Nanobody design against an ArsR family transcriptional regulator

The surface this nanobody covers is a stretch of beta strand and its neighboring loops on an ArsR family transcriptional regulator. Exposed hydrophobic side chains lie there among charged ones, most of them acidic. All structures and outcomes here come from computation, and none has been confirmed by experiment.

Target sequence: MFLFIKFMDIWDLLGCETRRRIIKIVINGPKYKTEIARILDIGQKAINEHLELLKKFGFLSEFVERQDRGRPRIYYTIPDEIKSIIEDMERMIKKLNRTRI

Starting nanobody: QVQLQESGGGLVQPGGSLRLSCTASESTSNIQLWGWYRQISGKERELVARILSRSSWTDYSDSVKGRFTITRDNTKNTVYLQMNSLKRGDTAVYYCNANLKVGGDYYDIWGQGTQVTVSS

Co-folded model of the target and the binder:
């Protein structure tokens, strides 16, 4: 008896419009979870699932800012290596779209 | 246990420069955020600058923006603060801070502090 495990790949990860929108929201600076969820107009369970997947693949990292009162805020940010890859891809696509028929 | 060691403080005239360094006692990929804070006599400790360990994103207090620069060297487990155009109001004890994530928990560690005195 064989157990077949279906692996998520980068295309599965980035094939989701919501996850691409999260990347765009945080590309230029850290955002905390409730801010991201508000911009996307989605619930806490859905945002948690997306953020955990993006962290697992290395597209997001996090840090904590302690508050004087209440629970610490967790901020999400994009590592420089990932940001550079995204910017390079966008530059290449722009070049390709300048082709003439 | 990770410990932070600051150096580079001292006495300087207004308009002068100093460079602070802070080295972690061991290499750790668990540091998420480096920070410099200061305590001006009679006031609470305040943020000066902070930098992510895996990104070039930085954050500065308004009072130092344009004069101070935070940088890091992950290969040396070290964060730096270049302080230019120093003013008498910058006189304070400066503390290095690191935020670590270990086993799902977040920890702040602090250096002992280094005195910066700006006086003629």
């Amino acid at each position: 008896m064989f157990l077949f495990i279906k692996f998520m790949d980068i295309w599965d990860l980035l094939g989701c419009e919501t996850r691409r929108r999260i990347i765009k929201i945080v590309i230029n600076g850290p955002k905390y979870k409730t801010e991201i969820a508000r911009i996307l107009d989605i619930g806490q369970k859905a945002i948690n699932e997306h953020l955990e997947l993006l962290k697992k693949f290395g597209f997001l990292s996090e840090f904590v800012e302690r508050q004087d009162r209440g629970r610490p805020r967790i901020y999400y940010t994009i590592p420089d290596e990932i940001k550079s890859i995204i910017e390079d891809m966008e530059r290449m696509i722009k070049k390709l779209n300048r082709t003439r028929i | 246990q990770v410990q932070l060691q600051e150096s580079g403080g001292g006495l300087v005239q207004p308009g002068g420069s100093l460079r602070l360094s802070c080295t972690a006692s061991e290499s750790t990929s668990n540091i998420q955020l480096w920070g410099w804070y200061r305590q001006i006599s009679g006031k609470e400790r305040e943020l000066v600058a902070r930098i992510l360990s895996r990104s070039s994103w930085t954050d500065y207090s308004d009072s130092v923006k344009g004069r101070f620069t935070i940088t890091r060297d992950n290969t040396k487990n070290t964060v730096y603060l270049q302080m230019n155009s120093l003013k008498r109001g910058d006189t304070a004890v400066y503390y290095c801070n690191a935020n670590l994530k270990v086993g799902g928990d977040y920890y702040d560690i602090w250096g002992q502090g280094t005195q910066v005195t700006v006086s003629s």

Residues are numbered sequentially along each chain, without an antibody numbering scheme. Each mutant is compared with the parent, the best design up to that point. Edits always refer to the binder, whose three recognition loops are CDR1, CDR2 and CDR3.

Mutant 1. Y106Q replaces a CDR3 tyrosine that hydrogen-bonds to target Glu62, rests against Val64 and bonds through its backbone to Arg66. Following this edit, the complex is predicted to be less stable. The mutant has no reliable modelled position on the target. Glutamine can still form hydrogen bonds, so the ring's shape and reach may be what is missing.

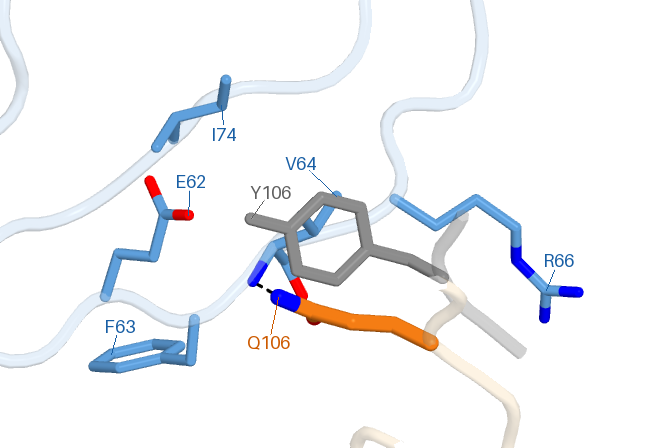
Y106Q near target Glu62, Phe63, Val64, Arg66 and Ile74, with the old side chain gray, the new one orange and target residues blue. Dashes in these pictures mark polar contacts in a single prediction; the text goes by what most predictions agree on, which may be fewer bonds.

Mutant 2. L33D changes a CDR1 leucine lying against target Phe63. The variant shows reduced predicted binding, and its placement is uncertain. A carboxylate is costly to strip of water, and a phenyl ring probably offers little in return.

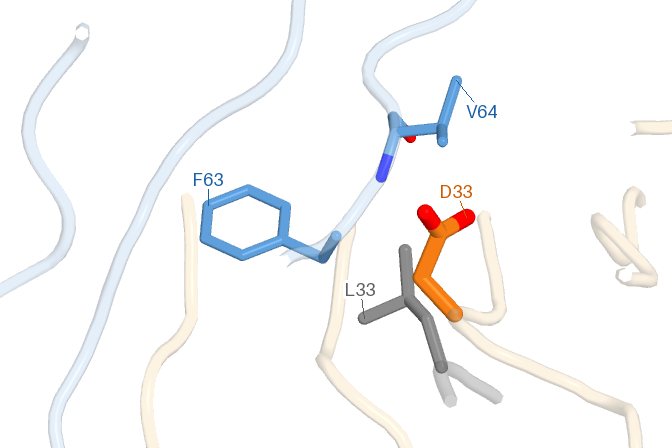
L33D beside target Phe63 and Val64.

Mutant 3. Q32L alters the neighboring CDR1 glutamine, which also touches target Phe63. Here the binder is expected to bind better. Leu32 meets both Phe63 and Glu62, and a nonpolar side chain plausibly covers this patch more favorably than an amide. Q32L enters the parent.

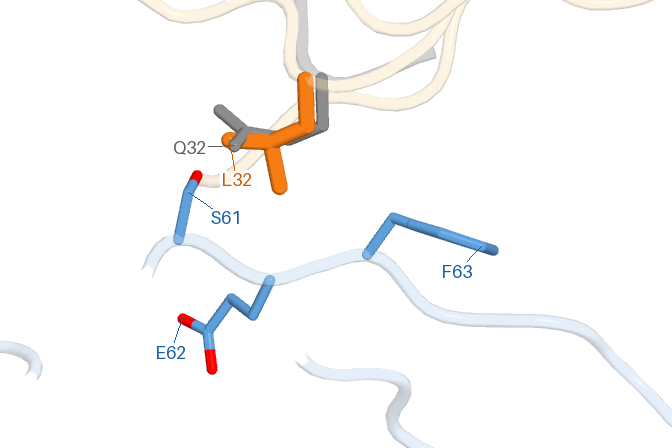
Q32L beside target Ser61, Glu62 and Phe63.

Mutant 4. Y106L returns to the tyrosine, which in this parent lies against target Glu62 and Val64 and hydrogen-bonds to the former. The predicted affinity trails the parent's by a wide margin, and no dependable binding arrangement emerges. Since neither glutamine nor leucine substitutes, the site seems to need tyrosine's combination of a broad ring and a polar tip.

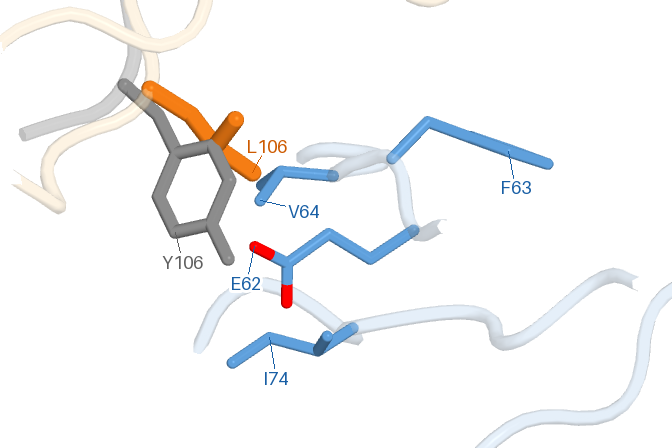
Y106L laid onto the parent's pose, near target Glu62, Phe63, Val64 and Ile74.

Mutant 5. L52W edits a CDR2 leucine in contact with target Phe63 and Thr77. Adding it should make binding much weaker. The mutant cannot be placed with confidence, perhaps because an indole is too bulky for the space between the two proteins.

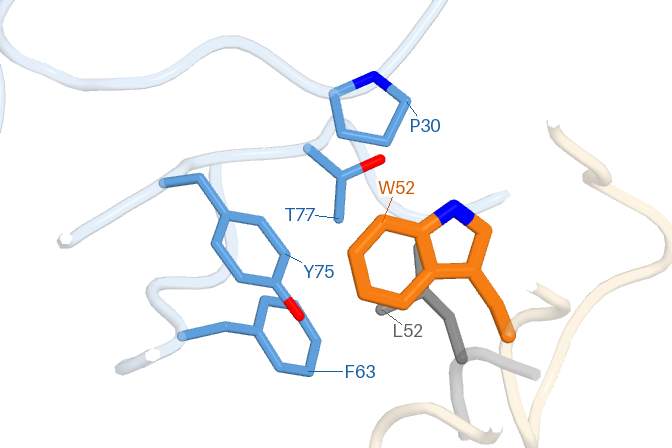
L52W among target Pro30, Phe63, Tyr75 and Thr77.

Mutant 6. N30G removes the side chain of a CDR1 asparagine that has no consistent contact with the target. Following the edit, the modelled complex is more stable. Gly30 makes no lasting contact either, so contacts do not explain the gain, though glycine may let the loop adopt a more suitable shape. The parent now carries N30G/Q32L.

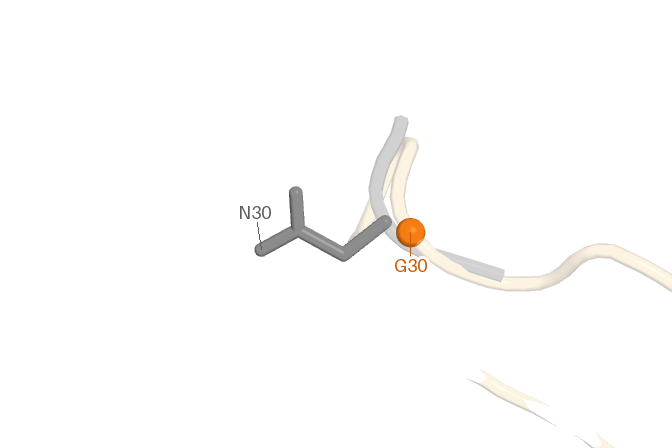
N30G, with no target residue near enough to be drawn.

Mutant 7. N99V replaces a CDR3 asparagine that hydrogen-bonds to the backbone of target Val64. The variant shows greatly reduced predicted binding and settles into no trustworthy orientation. Valine's side chain cannot form that bond, which may leave a polar group on the target strand without a partner.

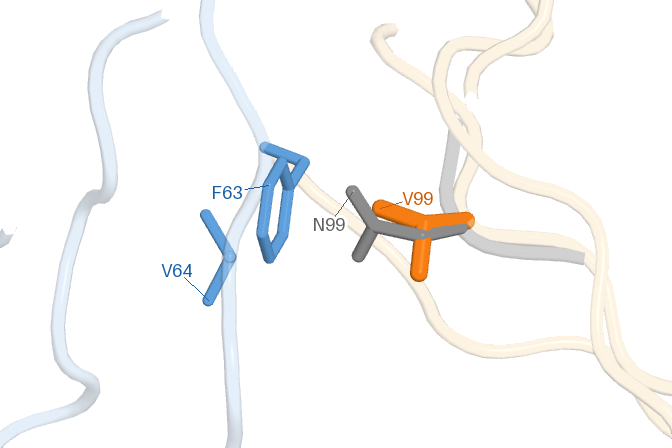
N99V laid onto the parent's pose, near target Phe63 and Val64.

Mutant 8. N99L exchanges the same asparagine, the partner of the target's Val64 backbone, for leucine. The binder is expected to bind far worse. It adopts a different pose, with Leu99 against target Arg91 and Lys95. Leucine is close to asparagine in size, so the two substitutions together point to the lost hydrogen bond as the likely cause.

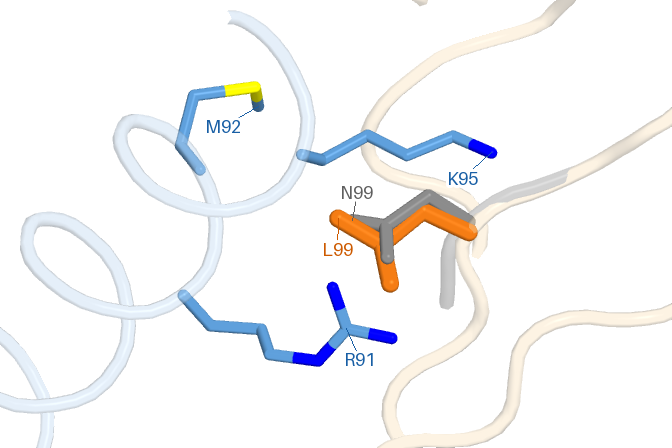
N99L near target Arg91, Met92 and Lys95, with the old binder laid onto the new pose.

Mutant 9. R50K changes a CDR2 arginine that forms a salt bridge with target Glu65. The computed affinity falls far below the parent's. Lys50 still pairs with Glu65, so the contacts alone do not account for the drop. Arginine's longer reach and flat, multi-donor guanidinium group may matter as much as its charge.

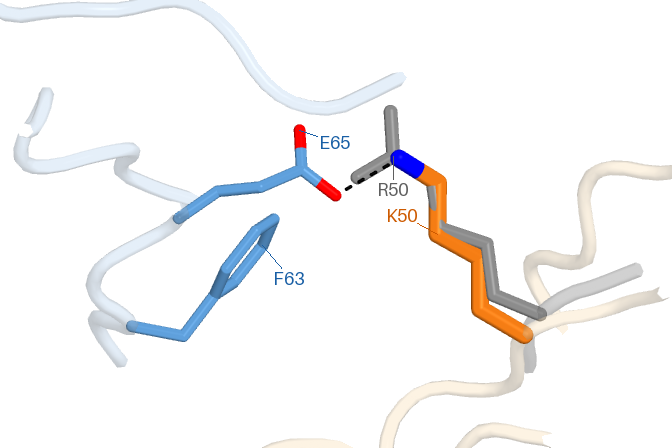
R50K beside target Phe63 and Glu65.

Mutant 10. S55G edits a CDR2 serine that hydrogen-bonds to target Asp80. This should make binding much weaker, and the prediction leaves the binder's position unresolved. Glycine removes a hydroxyl suited to the carboxylate and may also loosen the loop. Either effect could contribute.

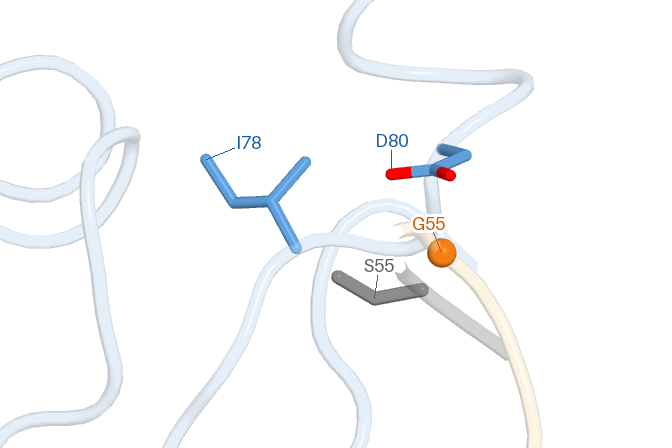
S55G laid onto the parent's pose, near target Ile78 and Asp80.

Mutant 11. N99Q lengthens by one methylene the asparagine bonded to the backbone of target Val64. Following this edit, the complex is predicted to be more stable. Gln99 keeps the hydrogen bond and also nestles against Phe63 and Val64. Unlike valine and leucine, it seems to add nonpolar contact while still satisfying the strand. The parent becomes N30G/Q32L/N99Q.

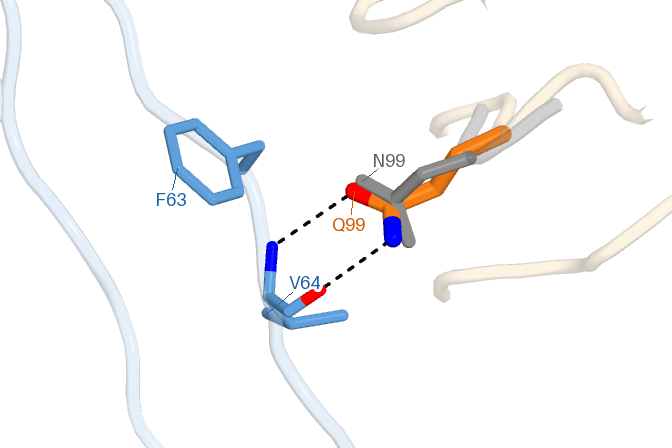
N99Q beside target Phe63 and Val64.

Mutant 12. Y107R replaces a CDR3 tyrosine that only grazes target Arg66. The variant shows essentially unchanged predicted binding. Arg107 is just as peripheral, which probably explains why a like charge near Arg66 is tolerated. The parent keeps its tyrosine.

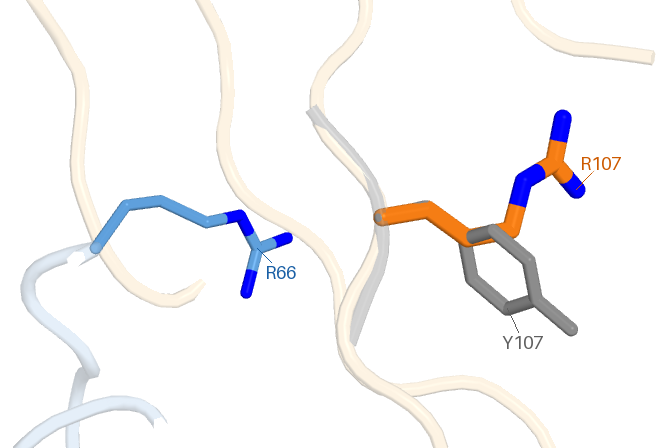
Y107R near target Arg66.

Mutant 13. L52P revisits the leucine that touches target Phe63 and Thr77. The binder is expected to bind about as well as before. Pro52 retains Phe63 but not Thr77, and binder Ser55 loses its bond to target Asp80. Meanwhile, binder Trp57 reaches Phe63 and binder Arg72 forms a salt bridge with Asp80. These gains may offset the losses, suggesting that the loop can adjust to a compact residue more easily than to tryptophan. Leu52 stays.

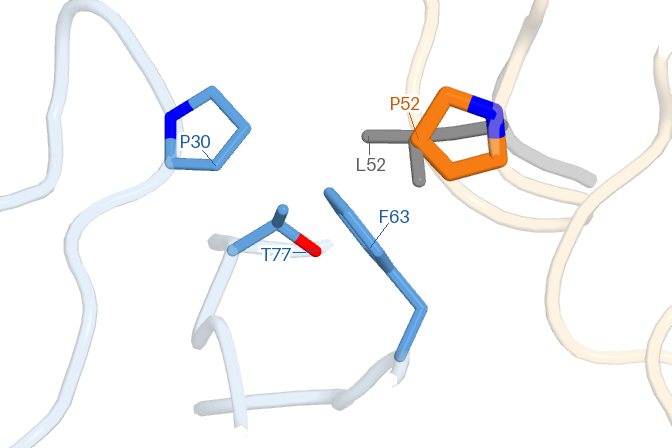
L52P among target Pro30, Phe63 and Thr77.

Mutant 14. D108Y changes a CDR3 aspartate that forms a salt bridge with target Arg66. The predicted affinity trails the parent's. Tyr108 merely brushes Val64 and Arg66, and the backbone bond from binder Tyr106 to Arg66 disappears. The aspartate may therefore hold the arginine in place for both interactions.

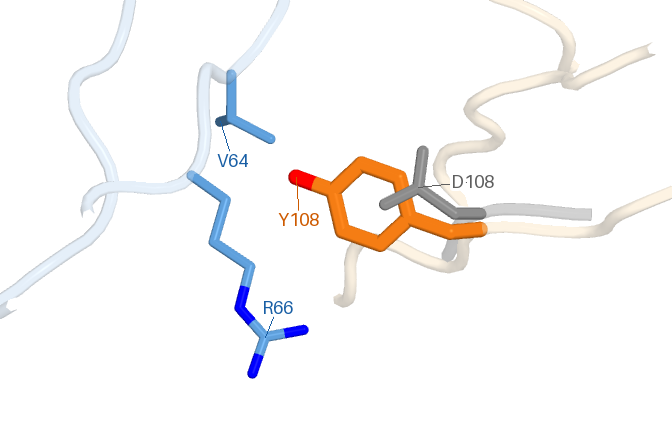
D108Y near target Val64 and Arg66.

Mutant 15. L33R puts arginine in place of the leucine resting against target Phe63. The edit should make binding weaker. Arg33 still touches the ring, but binder Arg54 loses a salt bridge with target Glu81. Taken with L33D, this suggests that a charge of either sign fits here less well than leucine.

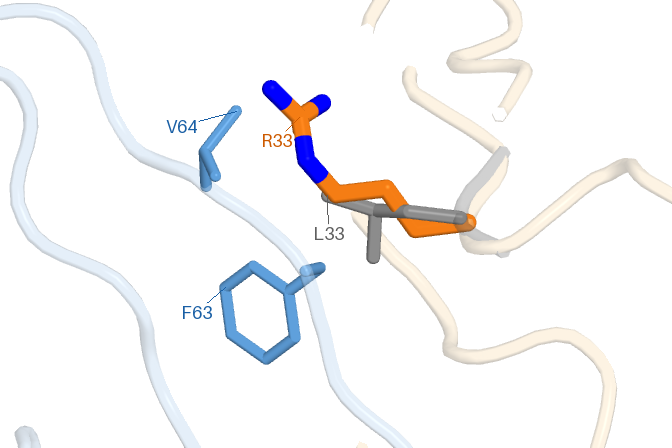
L33R beside target Phe63 and Val64.

Mutant 16. W57S edits a CDR2 tryptophan lying against target Pro30. Following it, the modelled complex is far less stable, with no well-defined docking position. Aromatic faces stack well against proline rings, and serine is probably too small and polar to replace that contact.

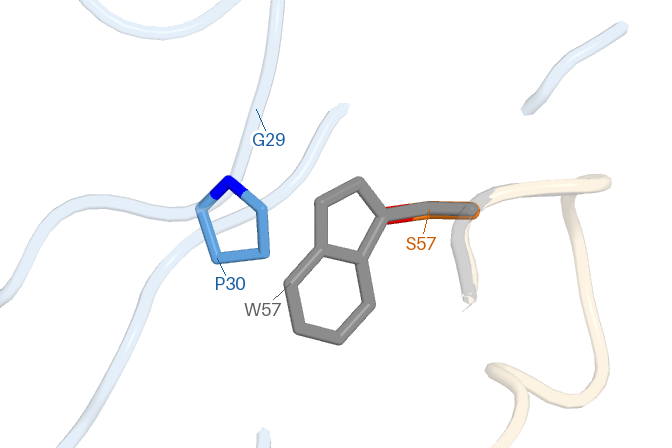
W57S laid onto the parent's pose, near target Gly29 and Pro30.

The best design overall is N30G/Q32L/N99Q. It is predicted to bind far better than the starting nanobody, although confidence in its modelled interface is only moderate.

Final nanobody: QVQLQESGGGLVQPGGSLRLSCTASESTSGILLWGWYRQISGKERELVARILSRSSWTDYSDSVKGRFTITRDNTKNTVYLQMNSLKRGDTAVYYCNAQLKVGGDYYDIWGQGTQVTVSS

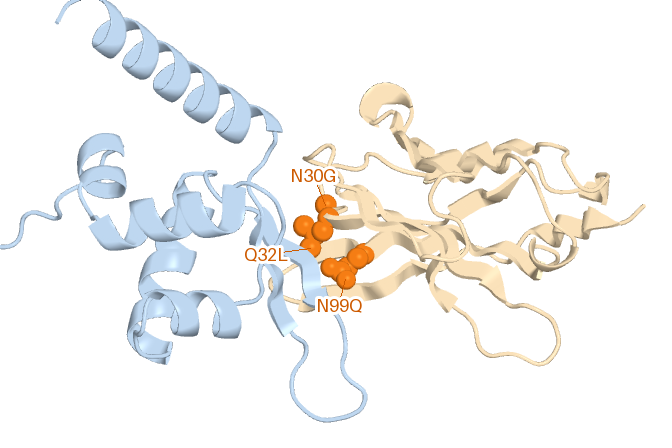
The whole final complex, with the target pale blue, the binder pale orange and side chains that differ from the start as orange spheres.

Against this target, the predictions favor nonpolar cover for Phe63, supplied by binder Leu32, Leu33 and Leu52, and a broad aromatic side chain, Trp57, against target Pro30. Along the target strand, they favor an amide at binder position 99 for the Val64 backbone, preferably glutamine, and tyrosine at 106 for Glu62 and Val64. Away from direct contact, glycine is preferred to asparagine at binder position 30.

Around this core, the favored partners are binder Arg50 for target Glu65, Asp108 for Arg66 and Ser55 for Asp80. The modelled interface also pairs binder Lys101 with Glu62, Arg54 with Glu81 and Ser56 with Asp80, though no edit tests those binder positions.

The predictions argue against charge at binder position 33, great bulk at 52, purely nonpolar side chains at 99, and stripping down the side chains at 55 and 57. They also favor keeping Tyr106, Asp108 and Arg50, where even a charge-preserving swap to lysine is expected to be costly.